# Substitutions in a minibinder against ribosomal protein uL18

The target is large ribosomal subunit protein uL18.

Target sequence: MKIASRKSRRNLRHKRVRKQVNGSSSRPRLSVFKSSRHIYAQIIDDDNMTTLVSASSLTPKVKEMLAEDSSGKIGIANAVGKHLGELALAKGVKEVSFDRGGYTFHGRVKSLAEGAREAGLVF

Starting binder: PSQIERDTAEAVGQLAEQVLLLDDAEDVRMMGFIAGEEIGRMKKRGQNYKAAARGFIEHLKIAIKKVKDPEARKAMKEELAIHEAMLQ

The two are predicted to dock like this:
Amino acid sequence: MKIASRKSRRNLRHKRVRKQVNGSSSRPRLSVFKSSRHIYAQIIDDDNMTTLVSASSLTPKVKEMLAEDSSGKIGIANAVGKHLGELALAKGVKEVSFDRGGYTFHGRVKSLAEGAREAGLVF
Amino acid sequence: PSQIERDTAEAVGQLAEQVLLLDDAEDVRMMGFIAGEEIGRMKKRGQNYKAAARGFIEHLKIAIKKVKDPEARKAMKEELAIHEAMLQ
Repeated sequence: MKIASRKSRRNLRHKRVRKQVNGSSSRPRLSVFKSSRHIYAQIIDDDNMTTLVSASSLTPKVKEMLAEDSSGKIGIANAVGKHLGELALAKGVKEVSFDRGGYTFHGRVKSLAEGAREAGLVF
Repeated sequence: PSQIERDTAEAVGQLAEQVLLLDDAEDVRMMGFIAGEEIGRMKKRGQNYKAAARGFIEHLKIAIKKVKDPEARKAMKEELAIHEAMLQ
């Protein structure tokens, strides 16, 4: 079996960084993926091997949040973080471990984190 | 089925719906990876993952017919093969 592309290799690097950030049921892992066009985030309980909530720039609710006043990819990332945080709090998740996934903590990744904190997540 | 099982199946279902909206190879490969990780977690937990995997596969087949970008279609066919192999 062959490794498909540079993007698959980036996803493999993401797994290596994950070895240094583990979530638990009491403090699940907030995991981020991004492409040139989209950003995806999940909150994962690594103890139970489950995704508790997820959101992305493709999530219909996020698109609704952006219809009137979005300003590019930074604004989209903030809305994804905010929505993800709202979903998490609705399920009783308040504390998370932020897993930046091999990405530098700035730009869209930082904006997502800021949105999640604005919603009430602690990390 | 438990709430955890319903939540995880819903997450894969949402990823399957989103794959129909993709038109770029990078997004296709990333979505396929994310879905594979979700299905893999279901499998590790002993949850019935095959229905979710089949659903994602069916959405990929639909997307392949609709997508206009040749590189995105190629990526969808690659992801289809990967996900079909998970059912073997």

All structures and binding effects described here are computed predictions, not measurements.

## Round 1: M30E

Binder Met30, in helix 2, lies against target Phe33, Lys34, Ser35 and Tyr40. With glutamate there, predicted affinity falls sharply. The variant cannot be placed reliably, probably because a charge is poorly suited to this partly aromatic surface. The starting design remains the incumbent.

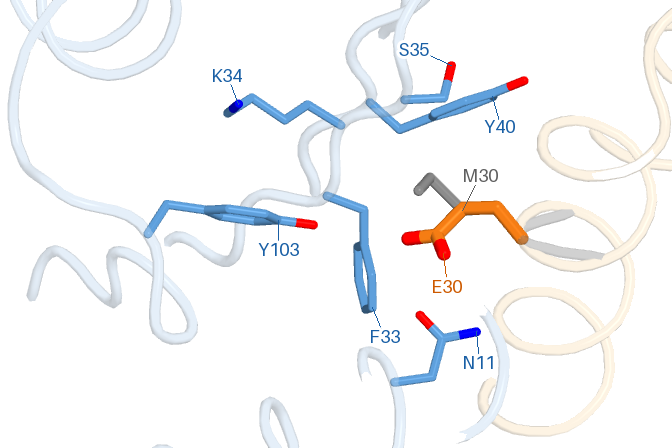
M30E laid onto the earlier pose near target Phe33, Lys34, Ser35 and Tyr40, with the old side chain gray, the new one orange and target residues blue. Only one of the repeated predictions is pictured each time, with dashes for its possible hydrogen bonds; some don't hold up in repeat predictions, and the text doesn't count them.

## Round 2: D27Y

Asp27, in binder helix 2, hydrogen-bonds to target Ser35 and contacts His38. Tyrosine is predicted to be severely damaging and is dropped. No dependable binding mode emerges; the bulky ring likely cannot reproduce the short carboxylate's hydrogen bond.

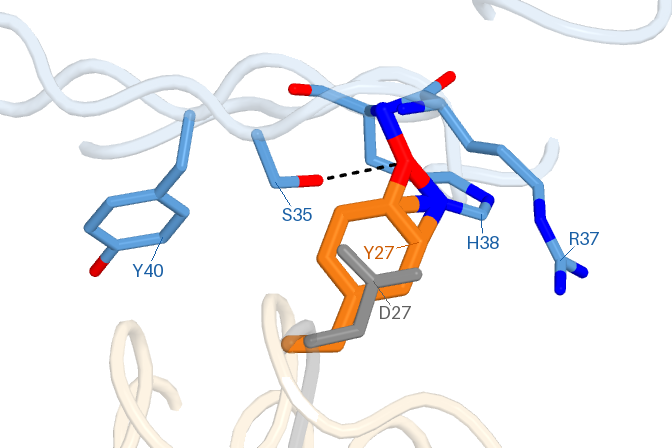
D27Y beside target Ser35, Arg37, His38 and Tyr40.

## Round 3: M31A

Binder Met31, also in helix 2, rests against target Tyr40. Alanine gives a poorer predicted binder, so methionine stays. Ala31 makes no lasting contact, and a new hydrogen bond from binder Gln18 to target Ser56 apparently cannot offset the lost nonpolar packing.

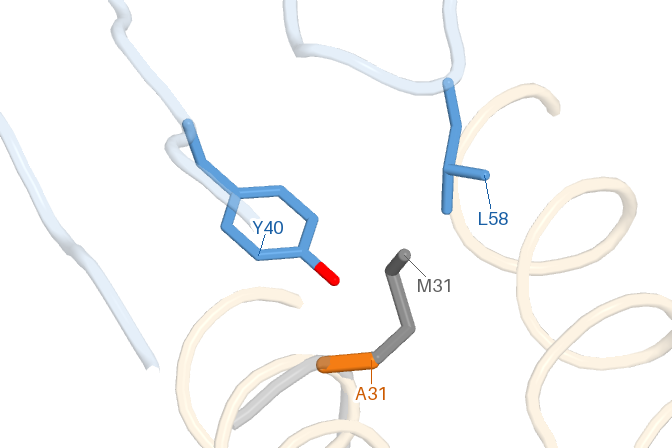
M31A with target Tyr40 and Leu58.

## Round 4: Q18S/R29Q/R41E/R45Y

Binder Gln18 contacts target Leu58, and binder Arg29 grazes target Ser5. Late in helix 2, binder Arg41 and Arg45 together cover target Ile44, Asn48 and Met49, hydrogen-bonding to Thr51 and the Asn48 backbone. The set brings a large predicted loss and is discarded. The pose is uncertain, and no single substitution can be blamed.

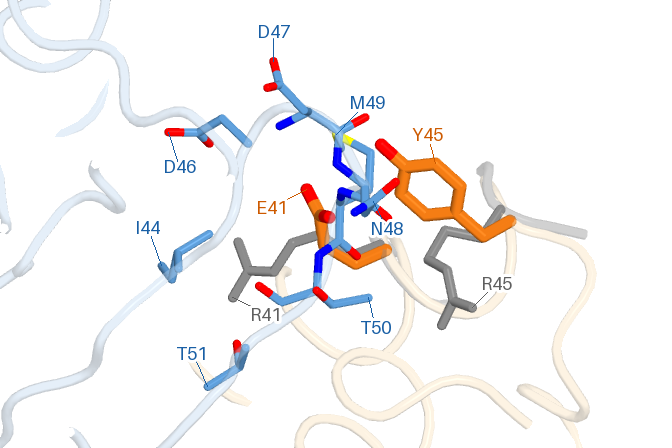
R41E and R45Y laid onto the earlier pose near target Ile44, Asn48, Met49 and Thr51.

## Round 5: Q18T

Gln18 reaches target Leu58 from binder helix 1. Threonine is predicted to be tolerated, without displacing the incumbent. It only brushes target Tyr40 and Leu58, suggesting that glutamine's reach is dispensable here.

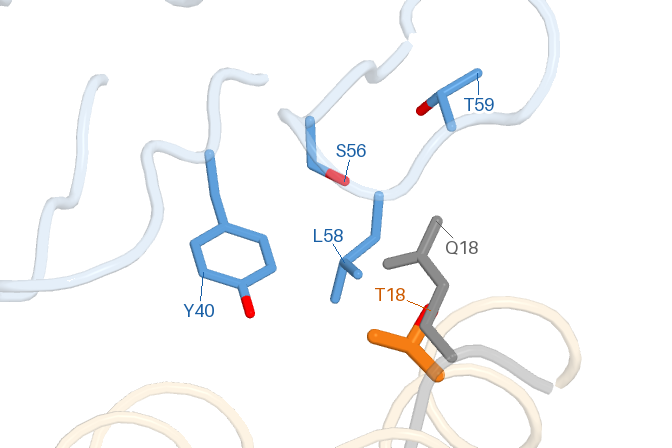
Q18T near target Tyr40, Ser56 and Leu58.

## Round 6: Q18I/L22F/F33Q/R41N

Binder Gln18 and, marginally, loop residue Leu22 touch target Leu58. Binder Phe33 meets the target's own Phe33, while binder Arg41 spans target Ile44, Met49 and Thr51. The combination is computed to be highly unfavorable and is rejected. With no settled pose, lost packing along helix 2 is only a possible cause.

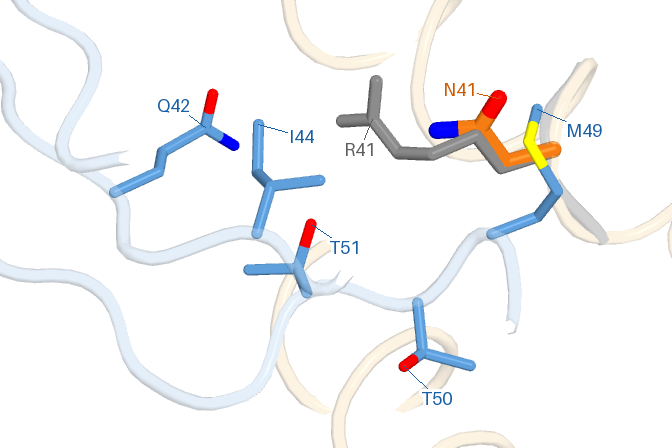
R41N laid onto the earlier pose near target Ile44, Met49 and Thr51.

## Round 7: E37L

Glu37, in binder helix 2, has no persistent target partner. Leucine leaves predicted affinity about level and is not adopted. It does reach target Phe33, but extra nonpolar contact there seems to add little.

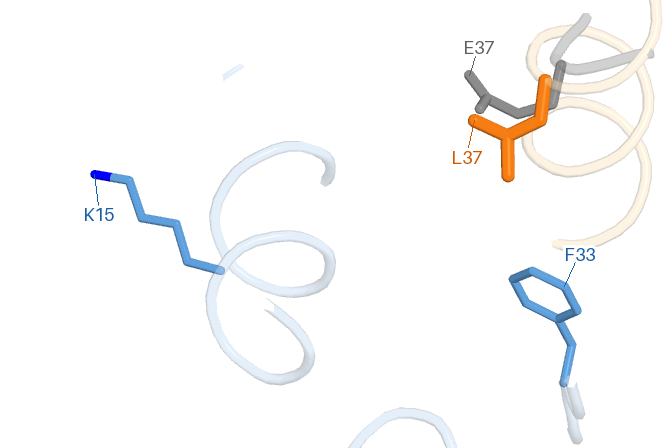
E37L with target Lys15 and Phe33.

## Round 8: M30I

Isoleucine replaces binder Met30 against target Phe33, Lys34, Ser35 and Tyr40. Predicted affinity rises greatly, making this variant the incumbent. Ile30 keeps those partners and adds target Leu12, while binder Asp27 gains a hydrogen bond to target Tyr40. The stiffer, branched side chain may seat helix 2 more snugly in this pose.

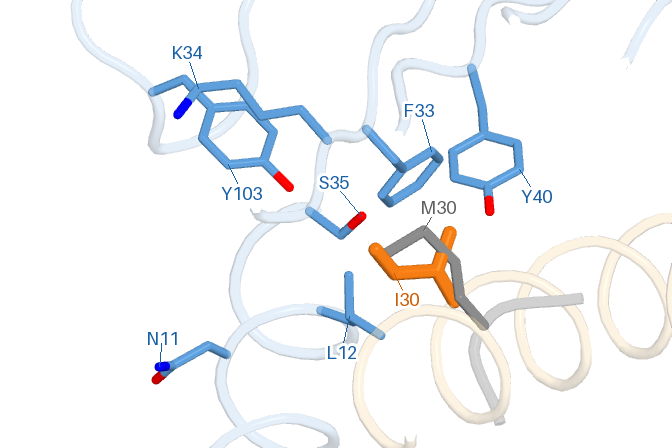
M30I among target Leu12, Phe33, Lys34, Ser35 and Tyr40.

## Round 9: Q18T/E26Y/R29W/R41L

Binder Glu26 contacts target Ser35 and hydrogen-bonds to the Ser36 backbone, while binder Arg29 skims target Ser8 and Leu12. Binder Gln18 and Arg41 still meet target Leu58 and the Met49 region, respectively. Predicted affinity falls steeply, and the incumbent stands. The variant has no reliable placement. Since Q18T alone is tolerated in round 5, suspicion falls on the other substitutions, each of which trades a charge for a hydrophobic group.

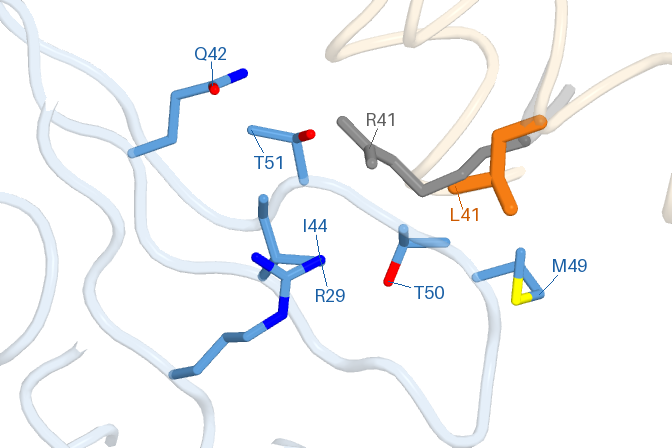
R41L laid onto the earlier pose near target Arg29, Ile44, Met49 and Thr51.

## Round 10: M31F

Binder Met31, against target Tyr40, becomes phenylalanine. The result is a much poorer predicted binder and is set aside. Phe31 reaches target Tyr40 and Leu58, but binder Gln18 and Leu21 lose Leu58, and binder Ile34 loses Tyr40. In this background, the rigid ring appears to crowd out its neighbors.

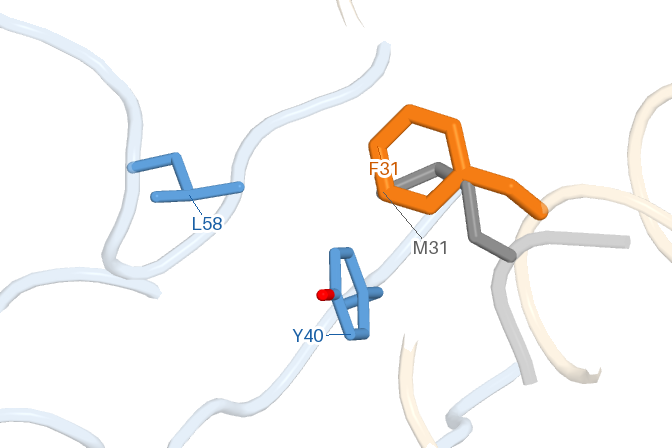
M31F with target Tyr40 and Leu58.

## Round 11: D27L/R29D/I30L/E38Y

Binder Asp27 hydrogen-bonds to target Ser35 and Tyr40, and binder Glu38 to target Thr51. Binder Ile30 covers the patch around target Phe33, while binder Arg29 lightly touches target Ser8 and Leu12. Replacing them is predicted to be very damaging, so the incumbent holds. No trustworthy pose results. Losing Asp27 may contribute, as round 2 suggests, but its effect is not isolated.

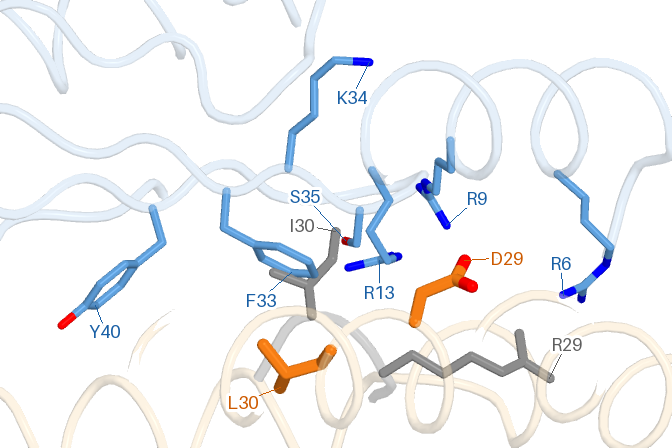
I30L and R29D near target Arg9, Arg13, Phe33 and Tyr40.

## Round 12: D24T

Binder loop residue Asp24 forms a salt bridge with target Arg37. Threonine is computed to be neutral and is not carried forward. It hardly reaches Arg37, so this salt bridge probably contributes little.

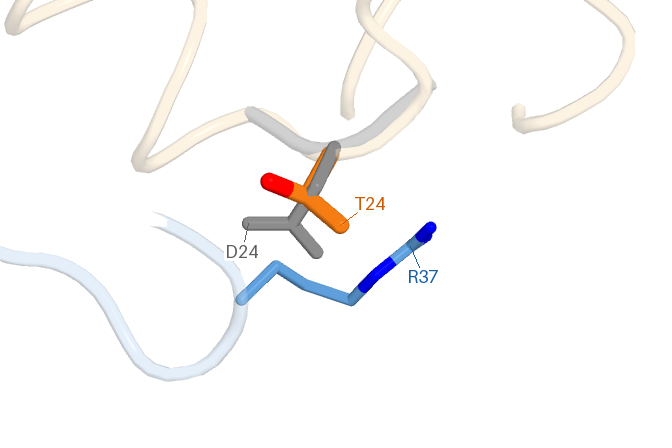
D24T beside target Arg37.

## Round 13: I4A/T8S/I30M/F33K

In helix 1, binder Ile4 contacts target Thr50, and binder Thr8 grazes target Thr50 and Thr51. Binder Ile30 and Phe33 both meet target Leu12 and Phe33. A large predicted loss follows, leaving the incumbent in place. The shortened helix 1 residues retain little contact, and Met30 and Lys33 keep target Phe33 but lose Leu12. Undoing round 8 plausibly explains part of the drop.

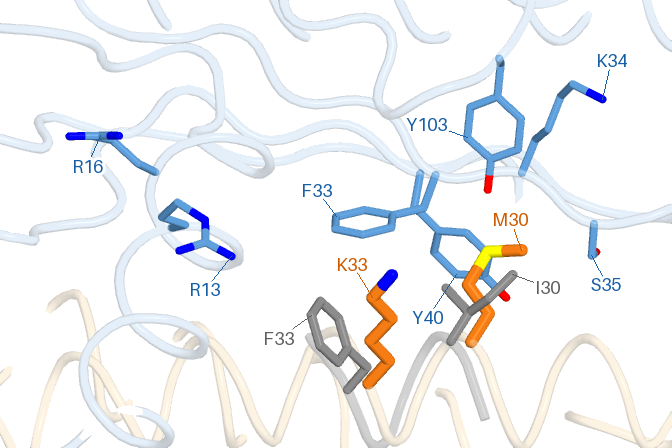
I30M and F33K near target Arg13, Arg16, Phe33 and Tyr40.

## Round 14: E38N

Glu38, in binder helix 2, hydrogen-bonds to target Thr51. Asparagine is predicted to be advantageous and joins Ile30 in the new incumbent. It bonds to both target Gln42 and Thr51, perhaps because its short amide can donate as well as accept. Binder Thr8 and Gln14 gain hydrogen bonds to the target's Thr51 backbone and Ser54, respectively. Binder Ile30 loses target Lys34, and binder Arg45 moves its backbone bond from target Met49 to Asn48.

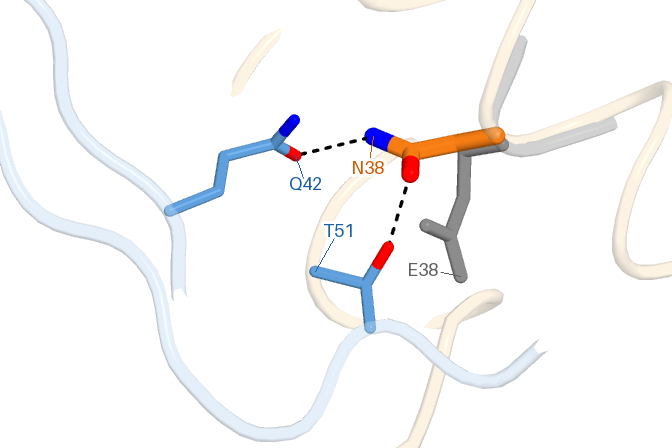
E38N with target Gln42 and Thr51.

## Round 15: R29A

Binder Arg29, in helix 2, makes only glancing contact with target Lys7 and Leu12. Predicted affinity is essentially unchanged with alanine, and the incumbent stays. Ala29 sits against target Ser5; the long, charged side chain seems unnecessary.

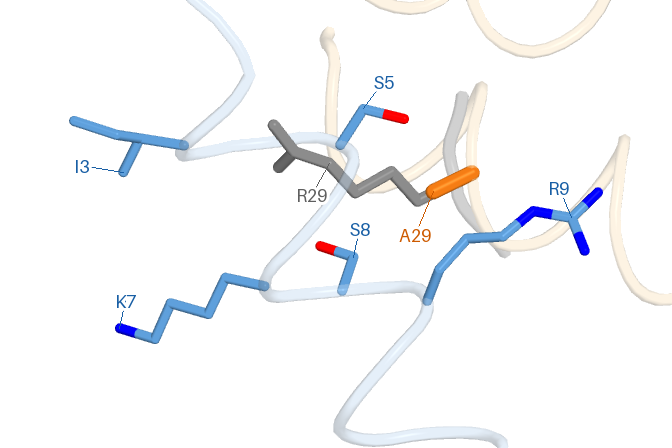
R29A near target Ser5, Lys7 and Ser8.

## Round 16: E71D

Glu71, in binder helix 4, has no stable target contact. Aspartate brings neither predicted gain nor loss and is not kept. It likewise finds no partner, consistent with a conservative change outside the interface.

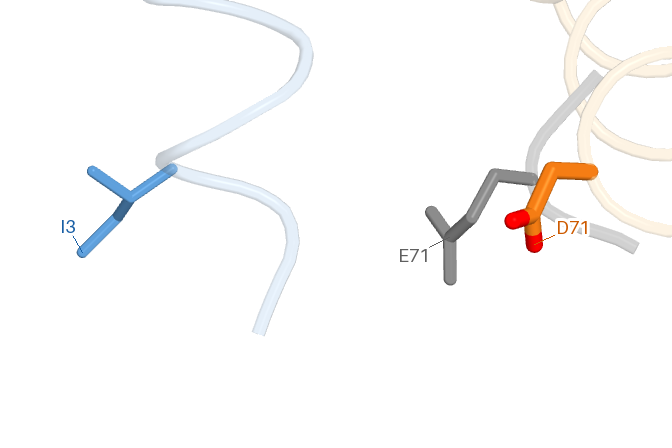
E71D with target Ile3.

## Round 17: D7P/F33R/R41N/R45K

Binder Asp7 brushes target Thr51 and Lys91, and binder Phe33 contacts target Leu12, Arg13 and Phe33. Binder Arg41 and Arg45 share target Met49, with Arg41 also near the like charges of target Arg16 and Arg29. The set is predicted to be tolerated, and the incumbent is retained.

In a shifted pose, Pro7 makes only light contacts, Arg33 keeps target Phe33, Asn41 keeps target Met49, and Lys45 adds a hydrogen bond to target Thr50. Reduced repulsion at position 41 may balance lost packing.

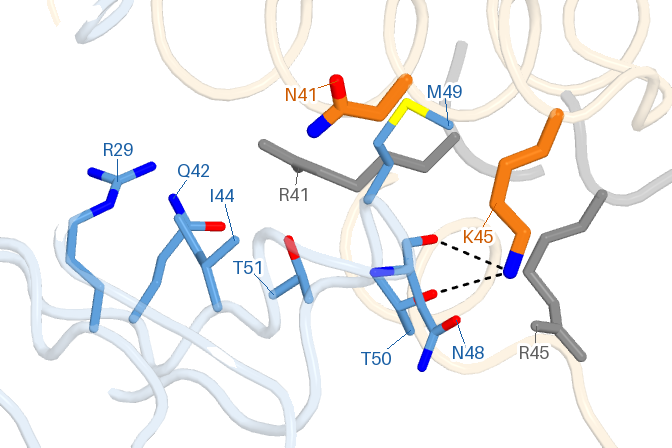
R41N and R45K near target Arg29, Asn48, Met49 and Thr50.

## Round 18: I4A/I30M/M31F/R45A

Binder Ile4 now lacks a steady partner. Binder Ile30 contacts target Phe33, Ser35 and Tyr40, binder Met31 also meets Tyr40, and binder Arg45 engages target Asn48 and Met49. Together the substitutions are computed to be favorable, and the variant becomes the incumbent.

The pose shifts. Ala4 meets target Thr50, Ala45 retains only faint contacts, and Met30 leaves target Tyr40 while adding Lys34 and His38. Phe31 covers target Tyr40 and Leu58. Binder Leu15 also reaches Tyr40, although binder Asp27 loses its bond to it, and binder Gln18 and Glu26 gain hydrogen bonds to target Ser56 and Ser36, respectively. Flexible Met30 may make room for the ring that is so costly beside Ile30 in round 10. However, Asn38 is also present now, and no substitution can be credited alone.

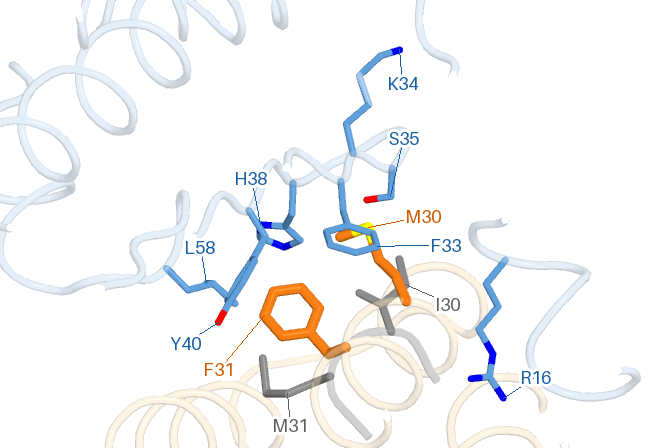
I30M and M31F among target Phe33, His38, Tyr40 and Leu58.

## The resulting design

The best design overall comes from round 18. It differs from the start by I4A/M31F/E38N/R45A and is a far better predicted binder, with a confidently modelled interface.

Final sequence: PSQAERDTAEAVGQLAEQVLLLDDAEDVRMFGFIAGENIGRMKKAGQNYKAAARGFIEHLKIAIKKVKDPEARKAMKEELAIHEAMLQ

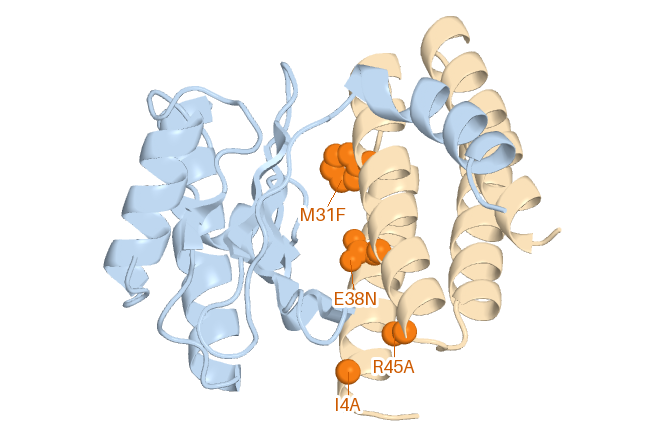
The whole final complex, with the target pale blue, the binder pale orange and the I4A/M31F/E38N/R45A side chains as orange spheres.

## What uL18 wants from a binder

The predictions favor a nonpolar center, with binder positions 30, 31, 33 and 34 covering target Phe33 and Tyr40. Positions 30 and 31 seem best chosen together: isoleucine suits Met31, while Phe31 fares well only in the shifted design containing Met30. Glutamate at 30, alanine at 31 and Phe31 added alone beside Ile30 are disfavored.

Around that center, the models favor short polar side chains: binder Asp27 facing target Ser35, and binder Asn38 bridging target Gln42 and Thr51. Both variants with a bulkier, less polar residue at 27 suffer large predicted losses. Binder positions 18, 24, 29, 37 and 71 accept the single substitutions tried, without predicted benefit, and neither binder Arg41 nor Arg45 appears indispensable. Added bulk seems worthwhile only where neighboring residues keep their hold on the target.